Side-chain edits in a minibinder against a pomegranate ADP-ribosyl cyclase

This site asks a binder to cover aliphatic and aromatic side chains spread over helices, strands and loops, while accommodating the charged groups beside them. The target is ADP-ribosyl cyclase/cyclic ADP-ribose hydrolase from Punica granatum, possibly a single domain of it, and the binder is a 64-residue design that meets it with two helices.

Target sequence: MDVSSCSSKIYDVFLSFRGPDVRKSFADCLYHGLKDAGISVFRDEEELPVREPIHPKLVQAIQQSKISMPIFSRDYASSKSCLMEMQQMLDCQRTGDHFILPIFFDIGPSVVKDQIGTFRNSFRKHERNGVDPEKISMWKYALEKIGHLKGWDLQNIENG

Starting design: MRRRRRRRRRRRRRRRRFRRRFERLVDMASDILDEPLESGGGGSMENIVAIAVIFIEAFLKIID

Predicted starting complex, target first:
């Protein structure tokens, strides 16, 4: 077992996003811009079926990244895999050498912090679908914490 | 025992300094991104990405 992987940073940036919302627009542009600048980026190429616990490959990729960038979009919270990634980012930040840069793409920080608007609808669906209430509580707590972080609010900018 | 406490305090202070630097860079990028431009240049998405790349590059050099 490779214990050194806990301290090793292979990636500069981990991108977390809901593909249908942002992949063919902002997420692709950001990915290629970072790659062209020589920044090593992990991007999940496929939306994987939700697993509990989170897929070990994704856990390791986040642990091995210096910066996580959750791209918060309209339906981000409808994706259990995105929520699991986001929770793992917070766990990594708590243990040390990990930075989180939230991008508020088409929703504001208050939607993330307080789970209002489309995020409220997403969590109502998770509740109806029988998702463990403790897991929902943990995801909401993580969104609150990450939504309070300094990030880039792009709502104002895409009008230009 | 005292050396381990000193190492933990130094690591905690260093992490707080890097976090404050990170937050300052994020704020600087946000201020640039929020500035209204009457430029007819390129698509706004391309400009946003270019600014993001520059600031991420800058932070990576700081923690390198």
């Amino acid at each position: 077992m490779d214990v050194s992987s806990c301290s090793s940073k292979i990636y500069d940036v981990f991108l977390s996003f809901r593909g249908p919302d942002v992949r063919k627009s902002f997420a692709d542009c950001l990915y290629h811009g970072l790659k062209d600048a020589g920044i090593s980026v992990f991007r999940d190429e496929e939306e994987l079926p939700v697993r509990e616990p989170i897929h070990p490959k994704l856990v390791q990729a986040i642990q091995q990244s210096k910066i996580s960038m959750p791209i918060f979009s309209r339906d981000y919270a409808s994706s259990k895999s995105c929520l699991m990634e986001m929770q793992q980012m917070l766990d990594c930040q708590r243990t040390g050498d990990h930075f989180i840069l939230p991008i508020f793409f088409d929703i504001g920080p208050s939607v993330v912090k307080d789970q209002i608007g489309t995020f409220r609808n997403s969590f109502r669906k998770h509740e109806r679908n029988g998702v463990d209430p403790e897991k929902i509580s943990m995801w909401k707590y993580a969104l609150e914490k990450i939504g309070h972080l300094k990030g880039w609010d792009l709502q104002n900018i895409e009008n230009g | 025992m005292r050396r381990r406490r000193r190492r933990r305090r130094r690591r905690r202070r260093r992490r707080r300094r890097f976090r404050r630097r990170f937050e300052r860079l994020v704020d600087m990028a946000s201020d640039i991104l929020d500035e209204p431009l009457e430029s007819g240049g390129g698509g706004s998405m391309e400009n946003i990405v270019a600014i993001a790349v520059i600031f991420i590059e800058a932070f990576l050099k700081i923690i390198d």

All structures and effects on binding described here come from computation rather than experiment. Each variant is made from, and compared with, the best design so far, initially the starting design. Target residues are always labelled as such; all others belong to the binder.

1. R15M+R19N, in helix 1, is expected to reduce affinity. M15 trades the arginine's contact with target G96 for target D97 and F99, while position 19 still only grazes target F99. D64 gains a salt bridge to target K66. These apparent gains do not explain the decrease, and the edits are dropped.

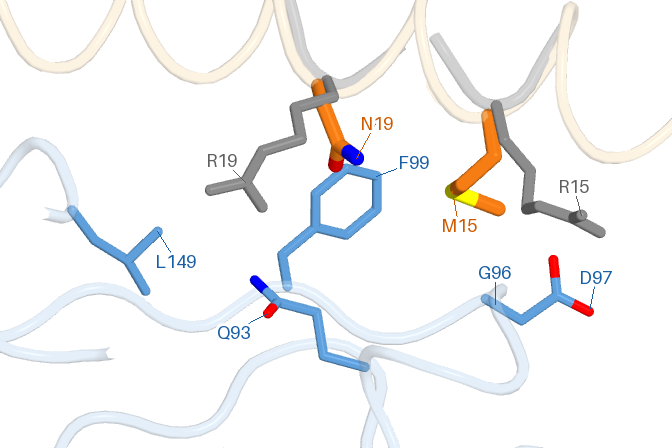
R15M+R19N near target G96, D97 and F99, with old side chains in gray, new ones in orange and target residues in blue. Dashes in these pictures mark polar contacts in a single prediction; the discussion ignores those that don't recur across predictions.

2. V26I+I56L is expected to enhance affinity. In helix 1, the larger I26 stays against target L101, K150 and G151, though its backbone hydrogen bond to target W152 is absent here. In helix 2, L56 keeps target L34 and exchanges target M69 for V13 and I39. Either edit may improve the hydrophobic fit, and both are carried forward.

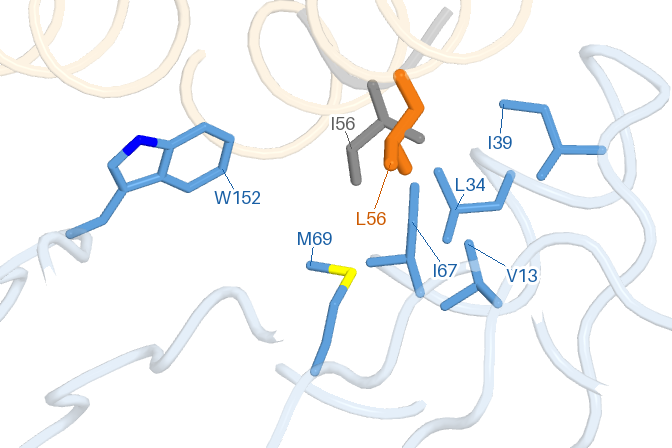
I56L among target V13, L34, I39 and M69.

3. With R15G+F22L+E57S, predicted affinity decreases. The F22 ring in helix 1 spans target strand residues F99, I100 and L101, whereas leucine reaches only the first. Positions 15 and 57 have little contact to lose, so reduced strand coverage is a plausible cause, although glycine may also destabilize the helix.

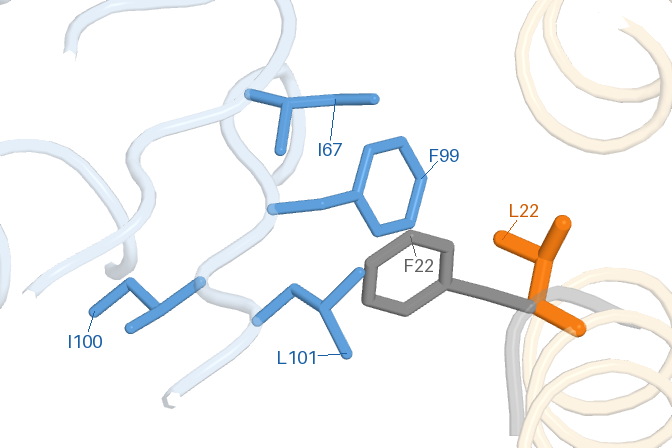
F22L beside target F99, I100 and L101.

4. E23Q+L33F is expected to be a much weaker binder. Q23 loses the glutamate's contact with target K150, while F33, further along helix 1, retains target W152 and I157. The unedited F22 leaves the target strand, suggesting that the lost charge or added bulk disturbs how this helix sits.

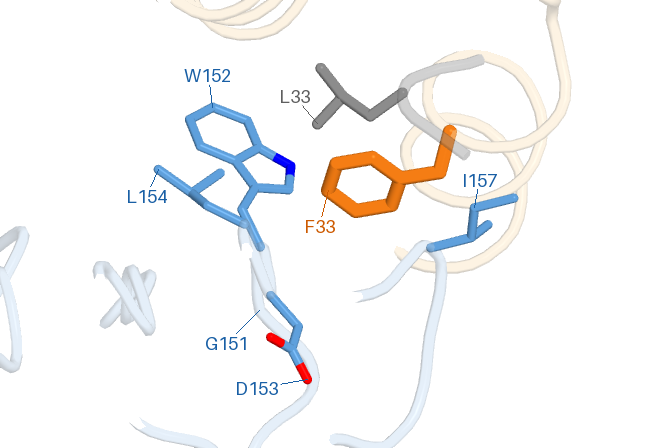
L33F near target W152 and I157.

5. Predicted affinity decreases sharply with V49M+L60N. Before these helix 2 edits, V49 rests against target C29 and L30, and L60 against target D12, I39 and K66. The variant cannot be placed reliably, so its contacts are unknown. Methionine may crowd the target helix, or asparagine may be too polar to replace leucine.

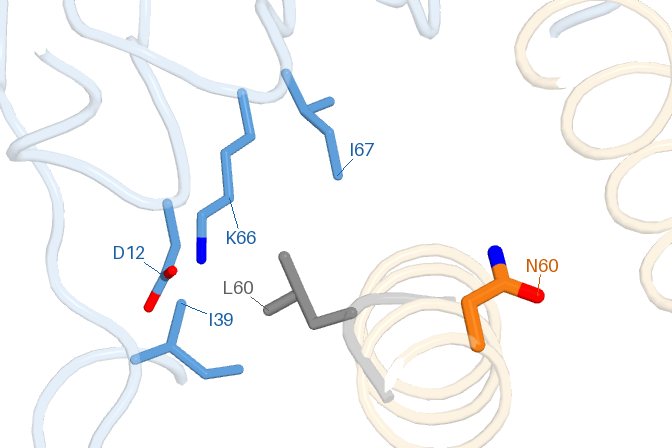
L60N, superimposed on the earlier design's pose, near target D12, I39 and K66.

6. R19A+E23R+F59M is expected to reduce affinity greatly. Positions 19 and 23 lose target Q93 and K150, respectively, and position 59 in helix 2 moves from target I67 and F99 to target L101 and W152. Repulsion between R23 and the target lysine could contribute, as could removal of the aromatic ring.

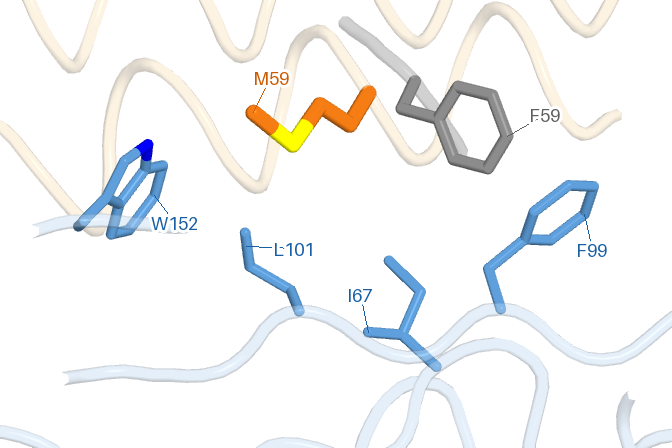
F59M among target I67, F99, L101 and W152.

7. For F22L+I26V, predicted affinity decreases steeply. V26 keeps the isoleucine's neighbours and recovers the backbone hydrogen bond to target W152, but L22 again gives up target I100 and L101. F55 also loses target L101. Shrinking both side chains probably leaves this strand poorly covered.

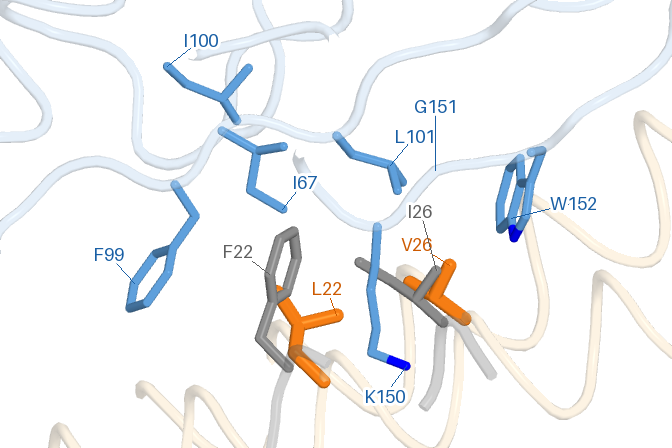
F22L+I26V beside target F99, I100, L101 and W152.

8. R15F+R19Q+R21E is expected to be a stronger binder. Where R15 only brushes a target loop, F15 lies against target G96, D97 and F99. Position 19 moves from target Q93 to F99, and position 21 remains without lasting contact. Aromatic packing and reduced charge repulsion within the arginine-rich helix 1 may both help, but no edit is isolated. This becomes the best design so far.

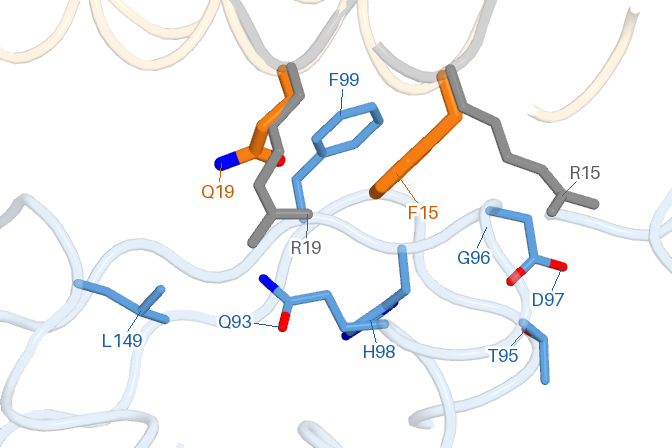
R15F+R19Q near target Q93, G96, D97 and F99.

9. E23G+I48S+E57S brings a large decrease in predicted affinity. G23 loses target K150. In helix 2, I48 touches target F26, L154 and I157, of which serine keeps only the leucine; position 57 stays marginal. A small polar residue probably suits this hydrophobic patch poorly, and glycine may loosen helix 1.

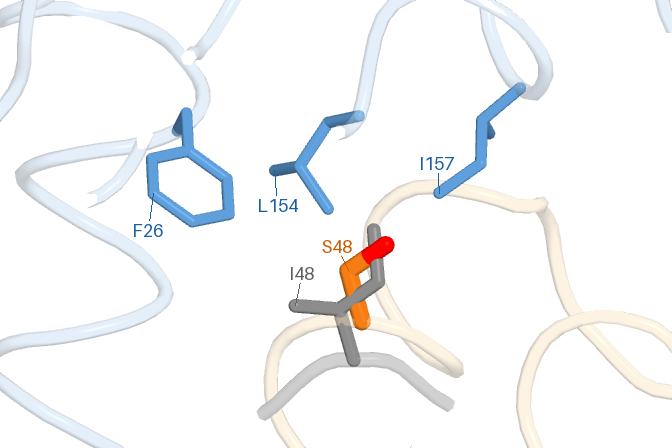
I48S facing target F26, L154 and I157.

10. F15R+M45E+A52M is expected to be a far weaker binder. R15 forfeits the ring's contacts, and E45 in helix 2 abandons the methionine's place against target S25, F26 and C29. M52 still meets target W152, but the binder shifts. Lost nonpolar contact and extra bulk at 52 are both possible causes.

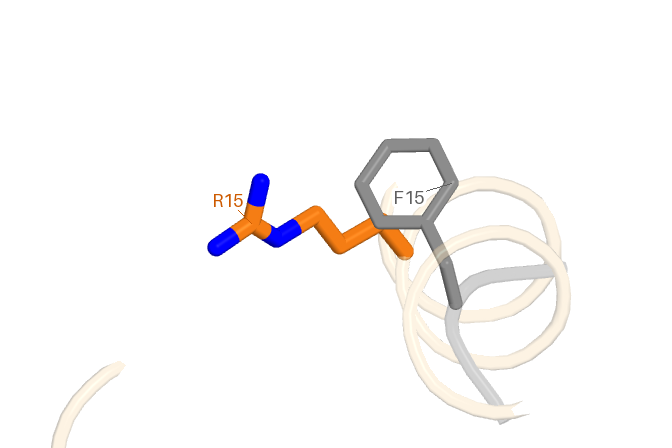
F15R, with the old binder overlaid on the new pose and no target residue near enough to draw.

11. L33E+V49I is expected to reduce affinity. E33 keeps target W152 but loses target I157, and I49 keeps target C29 and L30 but loses target G33. A carboxylate is probably a poor substitute for leucine beside nonpolar groups, although the larger isoleucine may also fit less well.

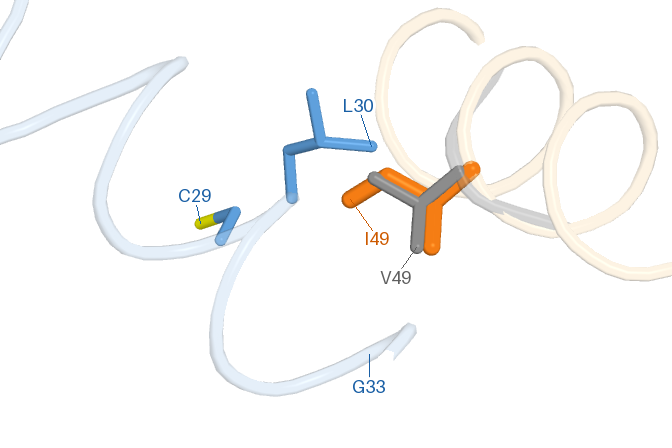
V49I against target C29, L30 and G33.

12. Predicted affinity decreases with E23W+I48V. Tryptophan preserves contact with target K150 but offers no complementary charge. The shorter V48 holds target F26 and L154 without reaching target I157. Either loss could account for the result.

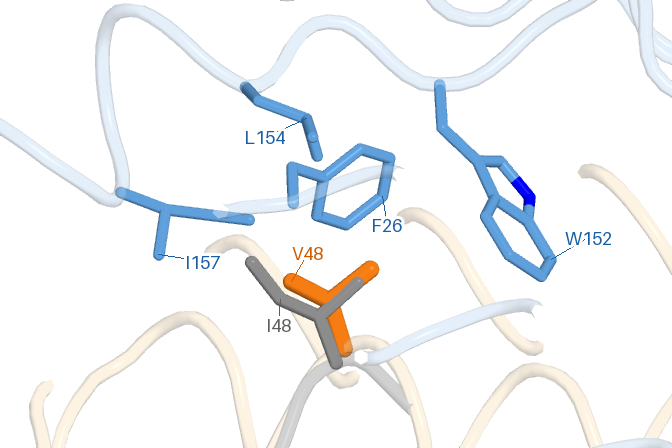
I48V near target F26, L154 and I157.

13. I26S+S30D is expected to be a weaker binder. S26 retains the backbone hydrogen bond to target W152, present again in the best design so far, and adds further hydrogen bonding there, but loses target L101, K150 and G151. D30 meets target W152 more fully than serine does. These gains seem not to replace the isoleucine's nonpolar packing.

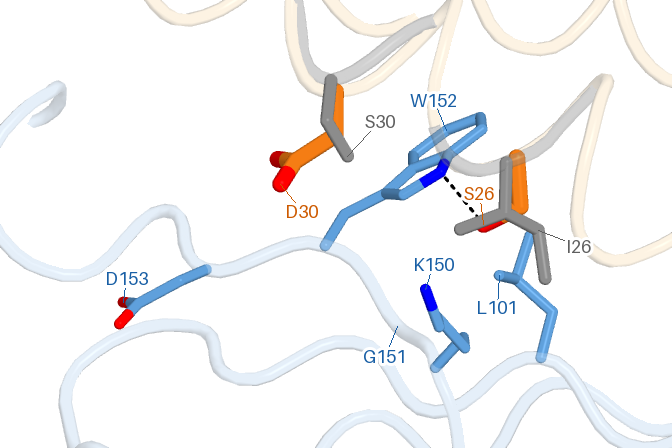
I26S+S30D beside target L101, K150, G151 and W152.

14. R3Y+R12Y leaves predicted affinity essentially unchanged. Both positions lie early in helix 1 and make no persistent target contact as arginine or tyrosine, which probably explains their indifference. The edits are not kept.

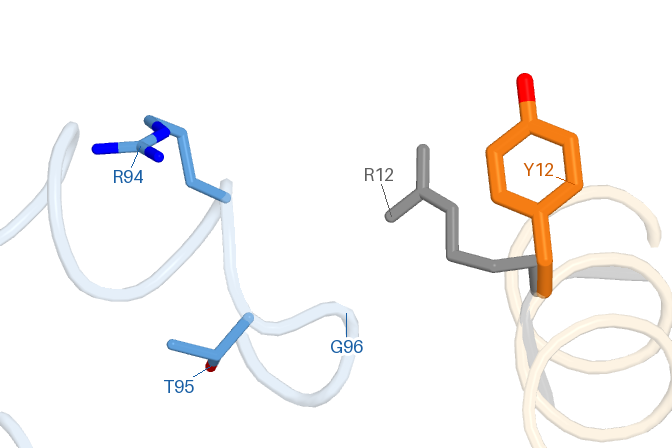
R12Y with target R94, T95 and G96.

15. L56F+F59H is expected to reduce affinity severely. Beforehand, L56 nestles among target V13, L34 and I39, and F59 covers target I67 and F99. No dependable arrangement emerges for the variant, so crowding by F56 and a polarity mismatch at H59 remain conjectures.

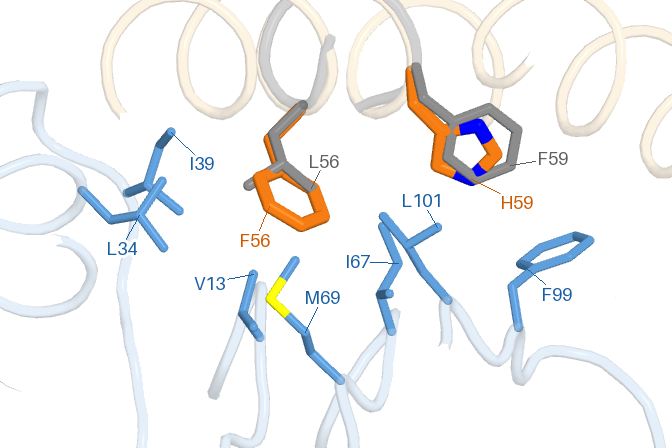
L56F+F59H with target V13, L34, I39, I67 and F99.

16. With F22L+I26V+F55K, predicted affinity decreases greatly. The binder changes position: L22 disengages, and V26 leaves target L101, K150 and G151 for target F99. In helix 2, K55 keeps target W152 but loses target L101. The first two edits are already very unfavorable in variant 7, so the lysine's share is uncertain.

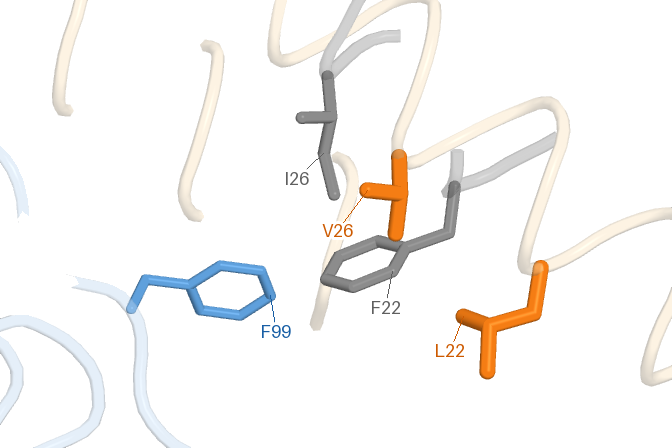
F22L+I26V near target F99, with the old binder overlaid on the new pose.

17. F22V+A52M is expected to be a much weaker binder. V22 loses the ring's contacts with target I67, F99, I100 and L101. M52 extends beyond target W152 to target F26, I103 and L154, while I48 loses target F26. The added reach may reflect crowding, or simply fail to offset the missing ring.

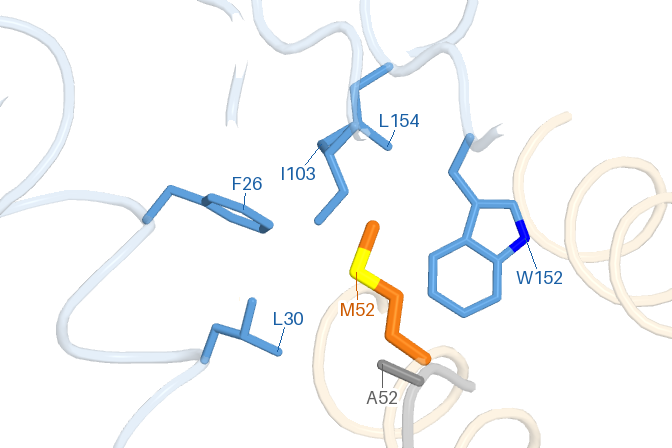
A52M among target F26, I103, W152 and L154.

18. D27E+A52V is expected to reduce affinity sharply. E27 in helix 1 preserves the salt bridge to target K150, and V52 touches target L30 as well as W152. Nearby, V53 loses target A37 and L56 loses target I39. Branched valine may displace helix 2, though a cost from the longer glutamate cannot be excluded.

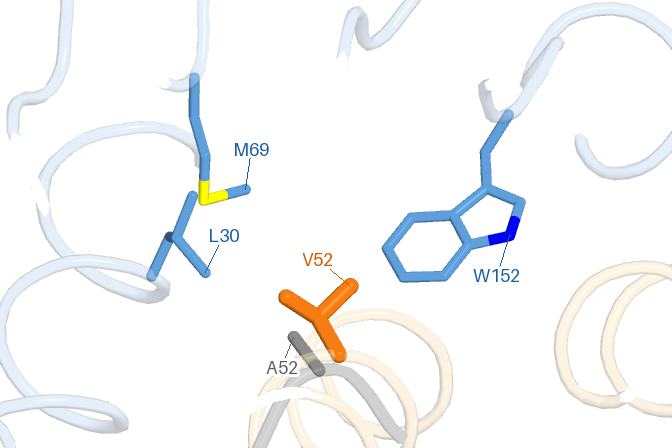
A52V beside target L30, M69 and W152.

The best design overall is variant 8, which carries R15F+R19Q+R21E+V26I+I56L relative to the start. Its interface is modelled with confidence, and it is expected to be a far stronger binder than the starting design.

Final sequence: MRRRRRRRRRRRRRFRRFQREFERLIDMASDILDEPLESGGGGSMENIVAIAVIFLEAFLKIID

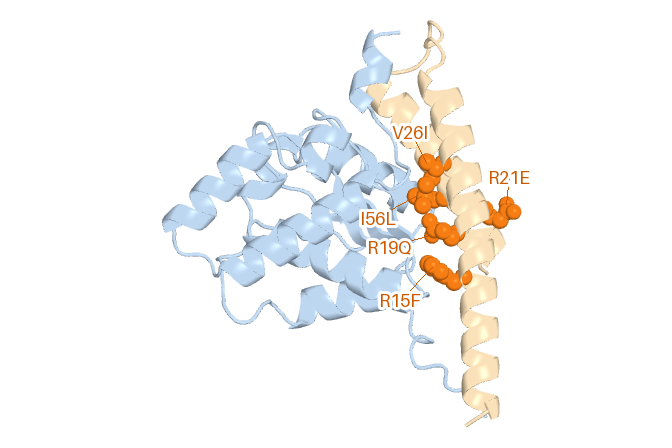
The final complex, with the target in pale blue, the binder in pale orange and side chains that differ from the start as orange spheres.

The predictions favor a broad hydrophobic face on both helices, although every variant combines edits, so individual preferences are inferred. On helix 1, they favor phenylalanine at 15 and 22, with F18 and Q19, around target F99; isoleucine at 26 over target L101; and leucine at 33 against target W152 and I157. Acidic E23 and D27 suit target K150, with D27 forming the salt bridge.

On helix 2, they favor nonpolar M45, I48, V49 and V53 along the target helices, and a small alanine at 52 against target W152. Leucines at 56 and 60 meet target I39, while aromatic F55 and F59 cover the strands. The predictions argue against shrinking 22, 26 or 48, enlarging 49, 52 or 56, removing the acid at 23, and placing polar or charged side chains at the hydrophobic positions.